# Nanobody substitutions against a cupin protein

The target was a cupin type-2 domain-containing protein from Burkholderiaceae.

Target sequence: MIRSPIRLAFRATQVSETGLSVDEIDFGCFRAGATFEASRFEVAVGGFSPPEKHPEREIWMIAAGSGRLHYRGEVTDVRSGDCLTFDPNTEHSVHNTGTEPMRIFSVWWTERAP

Starting nanobody, numbered sequentially along the chain: EVQLVESGGGLVQAGDSLRLSCTASGRIYSLLTMAWFRQAPGKEREFVSVIKWSSGSTDYADSVRGRFSISADSAKNTVYLQMNSLKPEDTAVYYCAVLYSRSLRLYKGEDYYSHWGQGTQVTVSS

Structure prediction before any mutation:
Amino acid sequence: MIRSPIRLAFRATQVSETGLSVDEIDFGCFRAGATFEASRFEVAVGGFSPPEKHPEREIWMIAAGSGRLHYRGEVTDVRSGDCLTFDPNTEHSVHNTGTEPMRIFSVWWTERAP
Amino acid sequence: EVQLVESGGGLVQAGDSLRLSCTASGRIYSLLTMAWFRQAPGKEREFVSVIKWSSGSTDYADSVRGRFSISADSAKNTVYLQMNSLKPEDTAVYYCAVLYSRSLRLYKGEDYYSHWGQGTQVTVSS
């Protein structure tokens, strides 16, 4: 049995002119067994995560900062400690209306049919 | 909302080359994924090629690998599909499509893509 490392590395940082920077988690030797994707991203003060949708279900865990979530035509205040979920193929975006960078960890996966 | 316009289609002979363009306008962000799909008469629309704008990563359907090349010009908000060694089997309406995602994954299924152009006809005669 190959032991997984305790601490995972990050792969390929993406940076957007909207103030978004993204790090994907590098699963290394257990990539083939992982059934989900994960990332850590930051939204700079005054920035936003560009509107995004995809067929995977996604969870955001807000580690720091606060902002306004745009989802299903609604705008909701969100903050550190919130755990959010987005239905497949449904647009979502967050704007950092706070005073510090928003740091968010995310996980997404293809839902299995019942 | 992003809008897509394809161009560069036409009638060519087998063995010829052709370059398609897809120009995006409206809300455009660097995390955009753009793909080419094609639909021949009487067939389902099929994946051709994909590029992730932010990373420059690309992938191709097996049927076109080695003959087609996808590239982007961010200054012009345009993605190109260079099609070499064209065959009659490549005859189809070619569509460009976009998906906005933070993932580095190159999505090949048409259901992932949220916005589509009107298509451009490519006809390859023998």
């Amino acid at each position: 049995m190959i032991r997984s490392p305790i601490r995972l590395a990050f792969r390929a940082t993406q940076v957007s002119e909207t103030g978004l920077s993204v790090d994907e988690i590098d699963f290394g030797c257990f990539r083939a067994g992982a059934t989900f994707e994960a990332s850590r991203f930051e939204v700079a003060v005054g920035g936003f995560s560009p509107p995004e949708k995809h067929p995977e279900r996604e969870i955001w865990m807000i580690a720091a900062g606060s902002g306004r979530l745009h989802y299903r035509g609604e705008v909701t205040d969100v903050r550190s400690g919130d755990c959010l979920t987005f239905d497949p193929n449904t647009e979502h975006s967050v704007h950092n209306t706070g005073t510090e960078p928003m740091r968010i960890f995310s996980v997404w996966w293809t839902e299995r049919a019942p | 909302e992003v809008q897509l316009v394809e161009s560069g289609g036409g009638l060519v002979q087998a063995g010829d080359s052709l370059r398609l363009s897809c120009t995006a306008s409206g809300r455009i962000y660097s995390l955009l994924t753009m793909a080419w799909f094609r639909q021949a008469p009487g067939k389902e629309r099929e994946f051709v090629s994909v590029i992730k704008w932010s990373s420059g990563s690309t992938d191709y359907a097996d049927s076109v690998r080695g003959r087609f090349s996808i590239s982007a010009d961010s200054a012009k908000n345009t993605v190109y599909l260079q099609m070499n060694s064209l065959k009659p089997e490549d005859t189809a309406v070619y569509y460009c499509a976009v998906l906005y995602s933070r993932s580095l994954r190159l999505y090949k299924g048409e259901d992932y893509y949220s916005h589509w152009g009107q298509g451009t006809q490519v006809t390859v005669s023998s």

Every structure and binding outcome here was predicted by computation, and none was measured in an assay.

## Design 1: S54R

The nanobody's Ser54, in CDR2, hydrogen-bonded to target Gln14. As a variant of the starting baseline, S54R was predicted to bind about equally well. Arg54 gave up that bond and formed a salt bridge with target Glu17, apparently an even trade. The substitution was not kept.

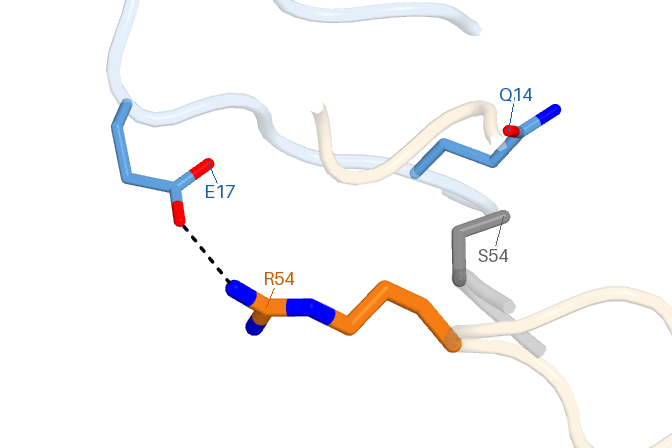
S54R beside target Gln14 and Glu17, with the old side chain in gray, the new one in orange and target residues in blue. Each close-up shows one of several predicted models, with close polar atoms joined by dashes; only those that persist from model to model count as bonds in the text.

## Design 2: R102Y

Arg102, in CDR3, lay against target Leu20, Val22 and Phe41, hydrogen-bonded to Ser39 and Ser106, and formed salt bridges with Glu52 and Glu58. The predicted call on R102Y was little change in binding, so the baseline stayed.

Tyr102 lost the charge pairing but retained the backbone hydrogen bonds to target Gln14 and Glu52, and still rested against Val22 and Glu52. Those contacts, with small gains in CDR1, may have been enough to compensate.

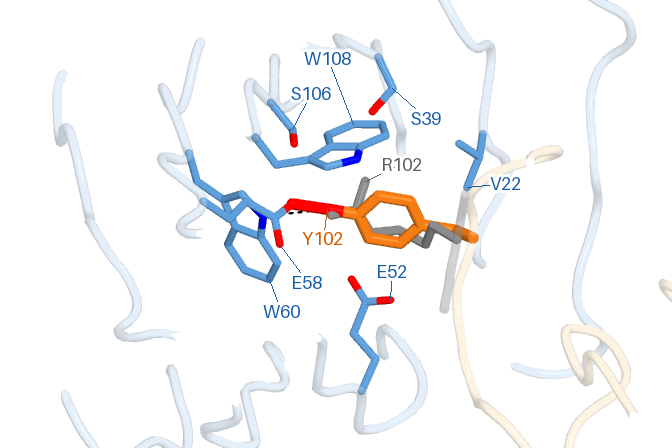
R102Y among target Val22, Ser39, Glu52, Glu58, Trp60, Ser106 and Trp108.

## Design 3: Y107L

Y107L replaced a CDR3 tyrosine that leaned on target Glu56. Predicted binding was essentially unaffected, and the substitution was dropped. Leu107 made no lasting contact, but the nanobody's Tyr112 picked up Glu56 and its Arg105 paired with target Glu37, suggesting that neighbors could cover for the missing ring.

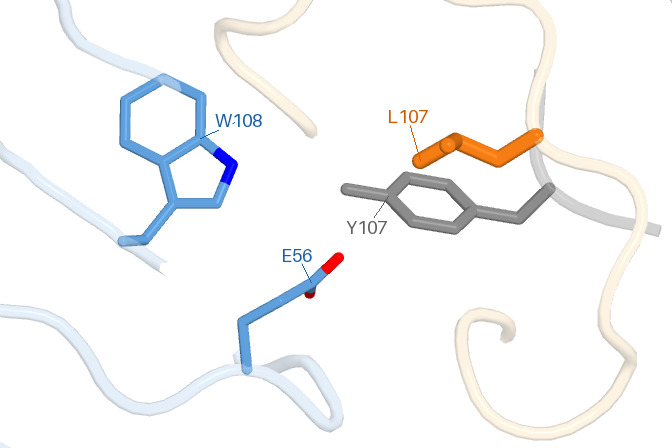
Y107L near target Glu56 and Trp108.

## Design 4: S30N/K52T/S103H

In the baseline, Ser30 in CDR1 hydrogen-bonded to target Glu17, Lys52 in CDR2 grazed Gln14, and Ser103 in CDR3 touched Trp108. The computed effect of S30N/K52T/S103H was roughly neutral, and none was retained.

Asn30 bonded to the backbone of target Val15, Thr52 had no stable partner, and His103 sat against His54 and Trp108. Meanwhile, the nanobody's Leu104 lost its backbone bond to target Glu24, so gains and losses may have canceled.

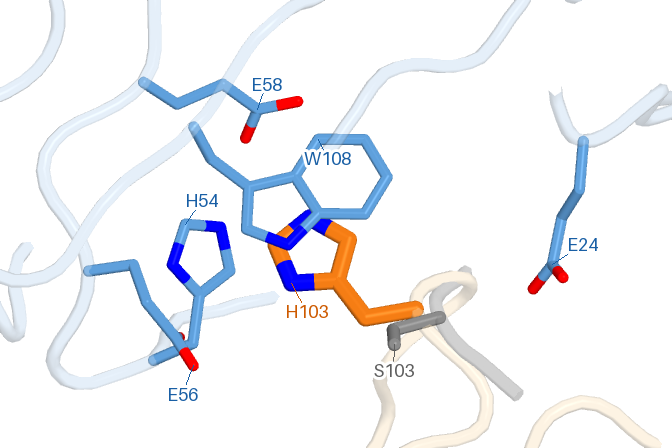
S103H with target Glu24, His54, Glu56, Glu58 and Trp108.

## Design 5: Y100F

Tyr100, in CDR3, rested on the target loop at Pro50, Pro51 and Glu52. For Y100F, modelled binding held about steady, leaving the baseline unchanged. Phe100 only skimmed Pro51, Glu52 and Lys53, which suggested that neither the hydroxyl nor a snug fit was essential here.

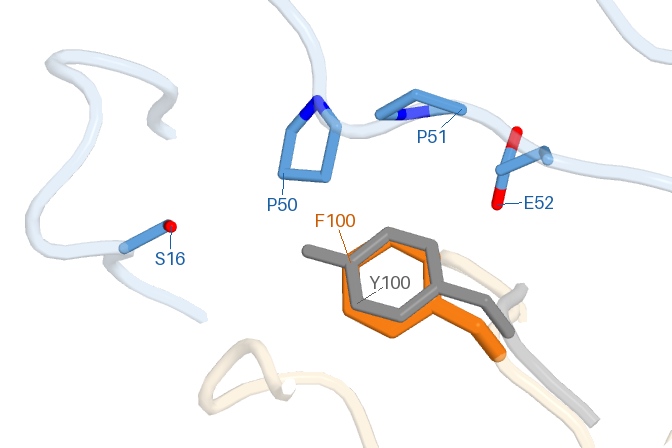
Y100F alongside target Ser16, Pro50, Pro51 and Glu52.

## Design 6: L104F

Leu104, in CDR3, lay against target Gln14 and Glu24, with its backbone bonded to the latter. The L104F variant was predicted to be a stronger binder and became the baseline.

Phe104 preserved the backbone bond and spread across target Arg11, Ala12 and Gln14. The broader ring probably covered this surface better, outweighing the loss of the nanobody's Ser103 and Tyr107 contacts with target Trp108 and Glu56.

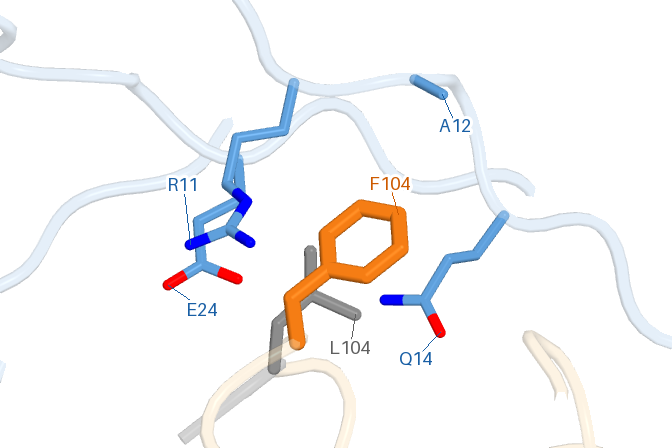
L104F with target Arg11, Ala12, Gln14 and Glu24.

## Design 7: R27K/S30A/S103N/S114N

In CDR1, Arg27 brushed target Pro51, while Ser30 bonded to Glu17 through both backbone and side chain. In CDR3, Ser103 now bonded to target Glu24, and Ser114 grazed Lys53. Together, R27K/S30A/S103N/S114N reduced predicted binding and were discarded.

Lys27 and Asn114 found no regular partners, Ala30 only skimmed target Gln14 through Ser16, and Asn103 lay against Trp108. Losing the serine bonds to the glutamates was a plausible cost, although no substitution could be singled out.

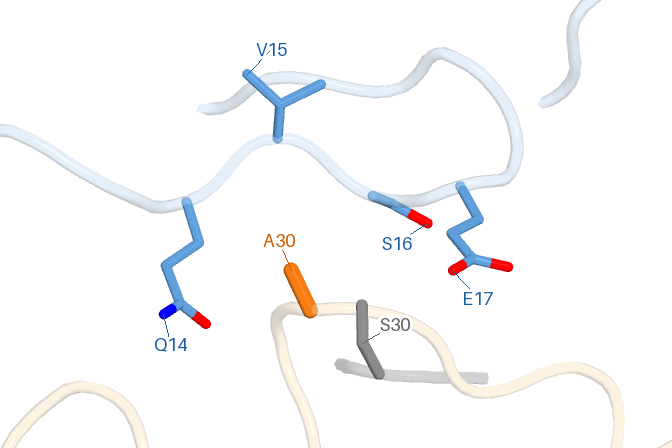
S30A beside target Gln14, Val15, Ser16 and Glu17.

## Design 8: S54N/F104S/Y107K

The baseline's Ser54 bonded to target Gln14, Phe104 covered Arg11, Ala12 and Gln14, and Tyr107 lightly touched Glu56 and Trp108. Predicted binding was enhanced by S54N/F104S/Y107K, and all three were carried forward.

Asn54 kept the Gln14 bond, Ser104 held target Glu24 through both backbone and hydroxyl, and Lys107 formed salt bridges with Glu37 and Glu56. Elsewhere, the nanobody's Arg27 paired with target Glu91, and its Tyr100 made a backbone bond with target Lys53. A hydroxyl and a positive charge likely suited this acidic surface, but the credit belonged to the set.

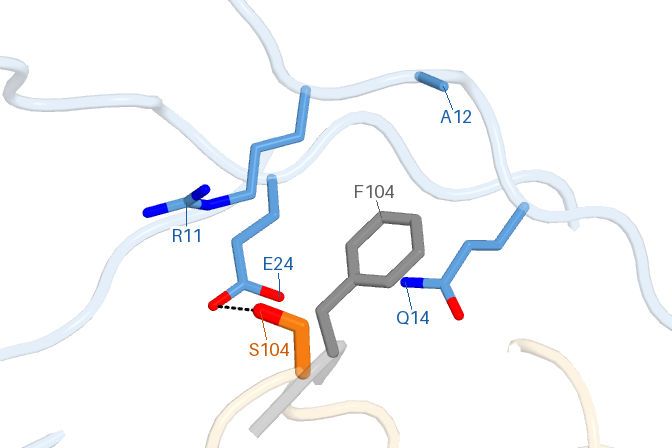
F104S with target Arg11, Ala12, Gln14 and Glu24.

## Design 9: R27Y/Y29K/R102Y

Arg27 paired with target Glu91, its CDR1 neighbor Tyr29 nestled against Thr18, Phe48, Pro50 and Pro51, and Arg102 engaged Glu52 and Glu58. The predicted effect of R27Y/Y29K/R102Y was strongly negative, and the baseline stood.

The variant could not be placed reliably on the target, so its contacts were unknown. R102Y alone had been tolerated in an earlier background, which cast more suspicion on the CDR1 substitutions, particularly a charge replacing a ring on a largely nonpolar patch.

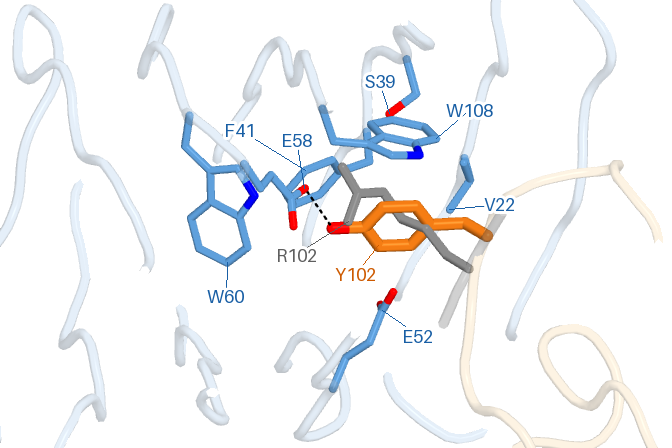
R102Y with target Val22, Ser39, Phe41, Glu52, Glu58, Trp60 and Trp108.

## Design 10: L99R/Y100D/D111W

Within CDR3, Leu99 brushed target Lys53 and His54, Tyr100 leaned on Glu52 and bonded to the Lys53 backbone, and Asp111 grazed Pro55. For L99R/Y100D/D111W, computed binding was far lower, and the set was dropped.

No trustworthy binding arrangement emerged. In the earlier geometry, Asp100 would have put a negative charge near target Glu52, and Arg99 a positive one near Lys53. Repulsion was therefore possible, as was disruption of the loop by the bulky Trp111.

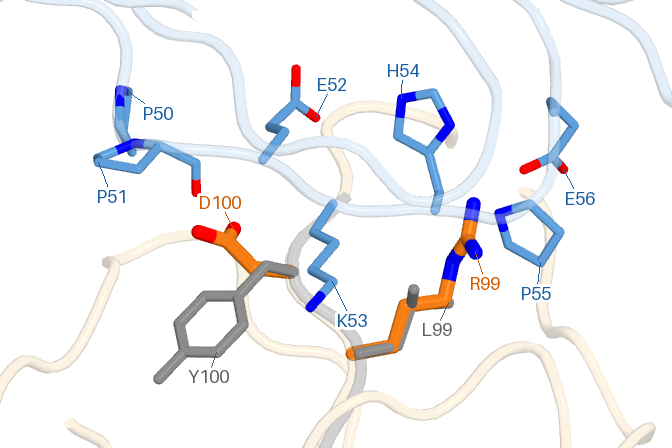
Y100D and L99R, laid onto the earlier design's pose, along target Pro50 through Glu56.

## Design 11: T33I/L99H/S114T

Thr33, in CDR1, had no regular target partner, while Leu99 and Ser114 both grazed target Lys53. The T33I/L99H/S114T variant was predicted to be a weaker binder and was set aside.

Thr114 settled against Lys53, while Ile33 and His99 stayed clear of the target. The nanobody's Tyr100 lost its hold on target Glu52 and Lys53, and its Arg27 parted from target Glu91, hinting at an indirect shift of the loops.

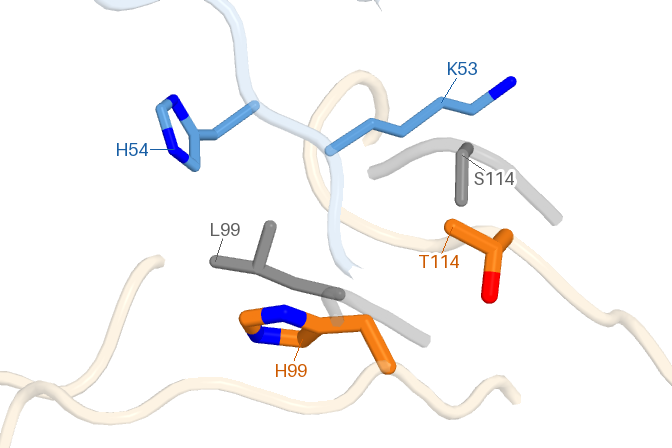
S114T and L99H near target Lys53 and His54.

## Design 12: Y29R

Y29R replaced the CDR1 ring that sat against target Thr18, Phe48, Pro50 and Pro51. The prediction was sharply reduced binding, so Tyr29 stayed.

Arg29 left that patch and merely brushed target Glu17, and the nanobody's Arg27 and Tyr100 contacts fell away too. A flat aromatic ring presumably suited the phenylalanine and prolines much better than a flexible, charged chain. This also supported Y29K as a suspect in design 9.

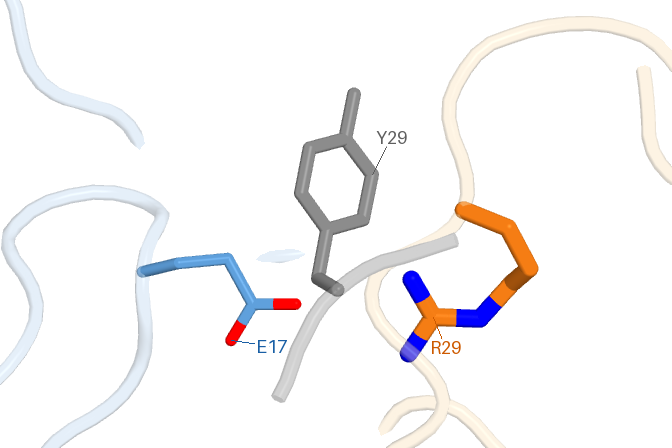
Y29R near target Glu17, with the old binder laid onto the new pose.

## Design 13: S114A

S114A removed the hydroxyl from a CDR3 serine that only grazed target Lys53. Modelled binding was diminished, and the serine was retained.

Ala114 made no persistent contact, and again the nanobody's Arg27 and Tyr100 lost their partners. The hydroxyl may have helped shape CDR3, but its faint target contact did not explain the result.

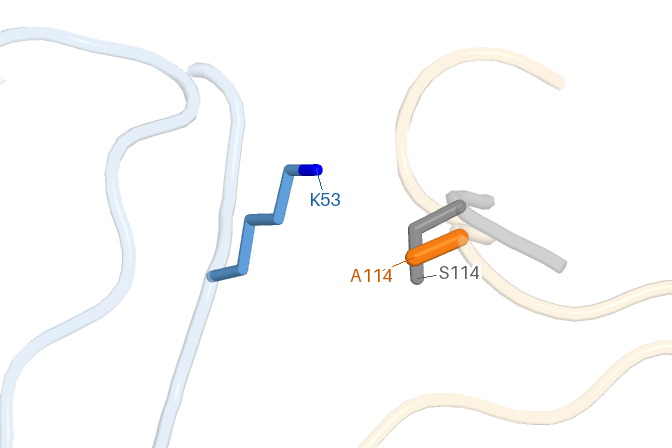
S114A beside target Lys53.

## Design 14: I28V/Y100F/R102K/R105K

Ile28 in CDR1 brushed target Glu17, Tyr100 contacted Glu52 and Lys53, and Arg102 paired with Glu52 and Glu58. Arg105 in CDR3 formed a salt bridge with target Glu37 but also lay near the like-charged Arg31. The predicted effect of I28V/Y100F/R102K/R105K was about neutral, and the baseline remained.

Val28 still brushed Glu17, Phe100 kept the Lys53 backbone bond, and Lys102 preserved the salt bridges. Lys105 lost both the Glu37 pairing and the close approach to Arg31. These conservative swaps seemed to preserve most of the useful chemistry.

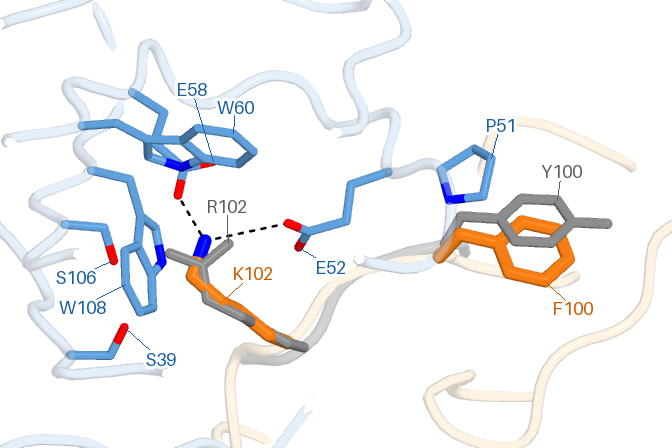
R102K and Y100F with target Ser39, Pro51, Glu52, Glu58, Trp60, Ser106 and Trp108.

## Design 15: N54K

The nanobody's Asn54 hydrogen-bonded to target Gln14. For N54K, predicted binding was lower, so asparagine stayed.

Lys54 bonded to the backbone of target Val15 instead. Length or charge alone was an unlikely explanation, since arginine had been tolerated in design 1. Arginine, however, had replaced the Gln14 bond with a salt bridge, perhaps better compensation than lysine found.

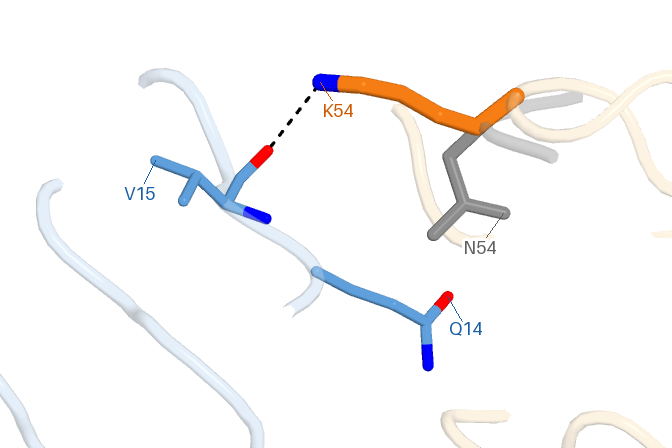
N54K next to target Gln14 and Val15.

## Design 16: S30I/L32F/K52R/Y100F

Ser30 bonded to target Glu17, Leu32 in CDR1 had no regular partner, Lys52 grazed Gln14, and Tyr100 contacted Glu52 and Lys53. The S30I/L32F/K52R/Y100F variant was predicted to bind more strongly and became the baseline.

Ile30 lay against target Ser16, Arg52 hydrogen-bonded to Gln14, and Phe100 rested on Pro50 and Glu52, while Phe32 stayed off the target. The nanobody's Ser101 also gained a bond to target Glu52. Closer packing and the new bonds may have contributed, though Y100F alone had been neutral earlier. The nanobody's Arg27 lost its salt bridge here too, so that pairing appeared dispensable.

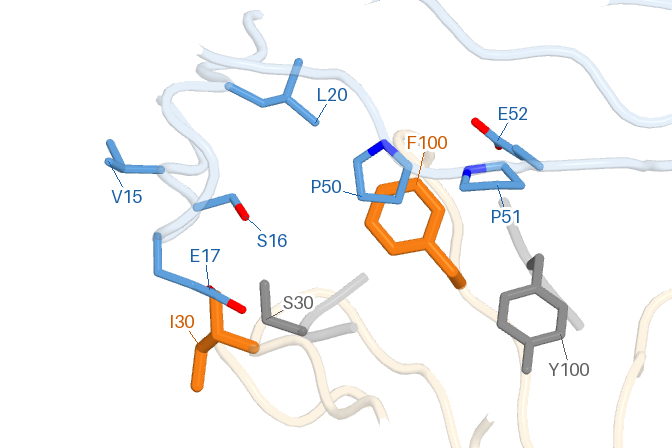
Y100F and S30I with target Val15, Ser16, Glu17, Leu20, Pro50, Pro51 and Glu52.

## Design 17: L31D/R52K/N54S

Leu31, in CDR1, lay against target Gln14 and Ser16, while Arg52 and Asn54 each bonded to Gln14. L31D/R52K/N54S greatly reduced predicted binding and was not adopted.

Asp31 touched only Gln14, Lys52 lost contact, and Ser54 just skimmed target Thr13. The nanobody's Ile30 and Phe100 also lost their packing. Lys52 and Ser54 had both been in the starting design, making the new charge at position 31 a natural suspect, but the lost Gln14 bonds could have mattered as well.

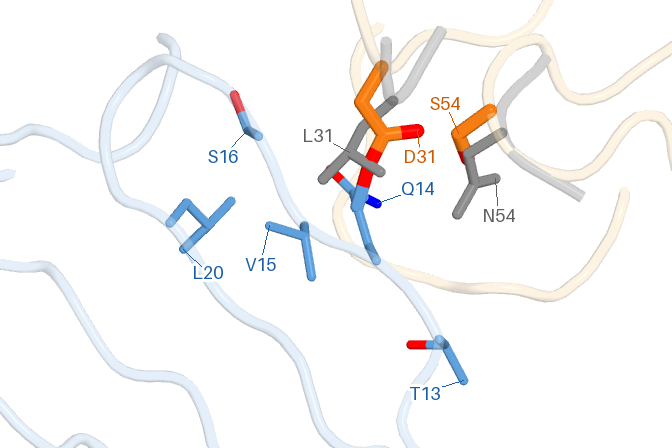
L31D and N54S near target Thr13, Gln14, Val15, Ser16 and Leu20.

## Design 18: S104N

The nanobody's Ser104 held target Glu24 through both backbone and hydroxyl. Computed binding was diminished by S104N, and the baseline was kept.

Asn104 retained a side-chain bond to Glu24 but lost the backbone bond that leucine, phenylalanine and serine had all made. That loss may have mattered more than size, given that phenylalanine had fitted. The nanobody's Tyr29 and Arg52 also parted from target Phe48 and Gln14, respectively.

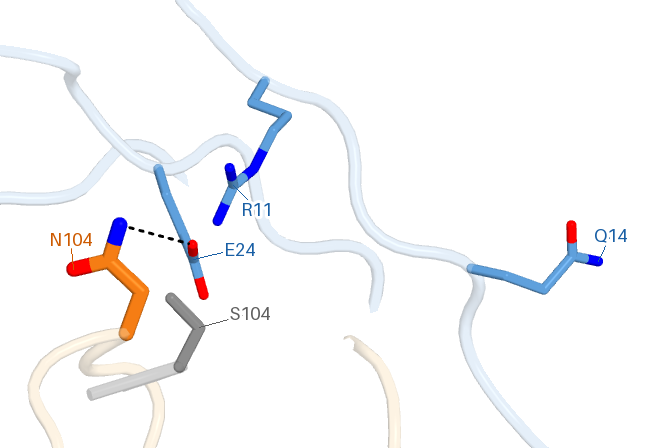
S104N with target Arg11, Gln14 and Glu24.

## What the predictions favored

Design 16 was the best overall, with a confidently modelled interface and far better predicted binding than the start. Relative to the starting nanobody, it carried S30I/L32F/K52R/S54N/Y100F/L104S/Y107K.

Final sequence: EVQLVESGGGLVQAGDSLRLSCTASGRIYILFTMAWFRQAPGKEREFVSVIRWNSGSTDYADSVRGRFSISADSAKNTVYLQMNSLKPEDTAVYYCAVLFSRSSRLKKGEDYYSHWGQGTQVTVSS

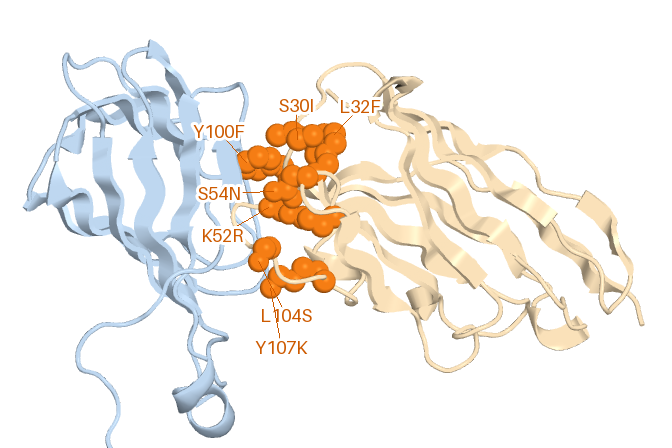
The whole final complex, with the target in pale blue, the nanobody in pale orange and side chains that differ from the start as orange spheres.

In CDR1, the predictions favored an aromatic ring at position 29 against target Thr18, Phe48 and Pro50. The best design paired it with nonpolar Ile30 and Leu31 beside target Ser16, and with hydrogen-bond donors at CDR2 positions 52 and 54 facing target Gln14.

In CDR3, either tyrosine or phenylalanine suited position 100. Arg102 reached target Glu52 and Glu58 past nonpolar side chains, although lysine and tyrosine were each tolerated in the backgrounds tried. Position 104 did best with its backbone bonded to target Glu24, whether it carried phenylalanine or serine. Arg105 and Lys107 supplied positive charges for target Glu37 and Glu56, with Tyr112 lying along the target's His54 to Glu56 loop.

The predictions argued against a positive charge at nanobody position 29 and, in the backgrounds tested, against Lys54, Asn104 and Ala114. Aspartate at 31 or 100 also looked worth avoiding, though each was tried only alongside other substitutions.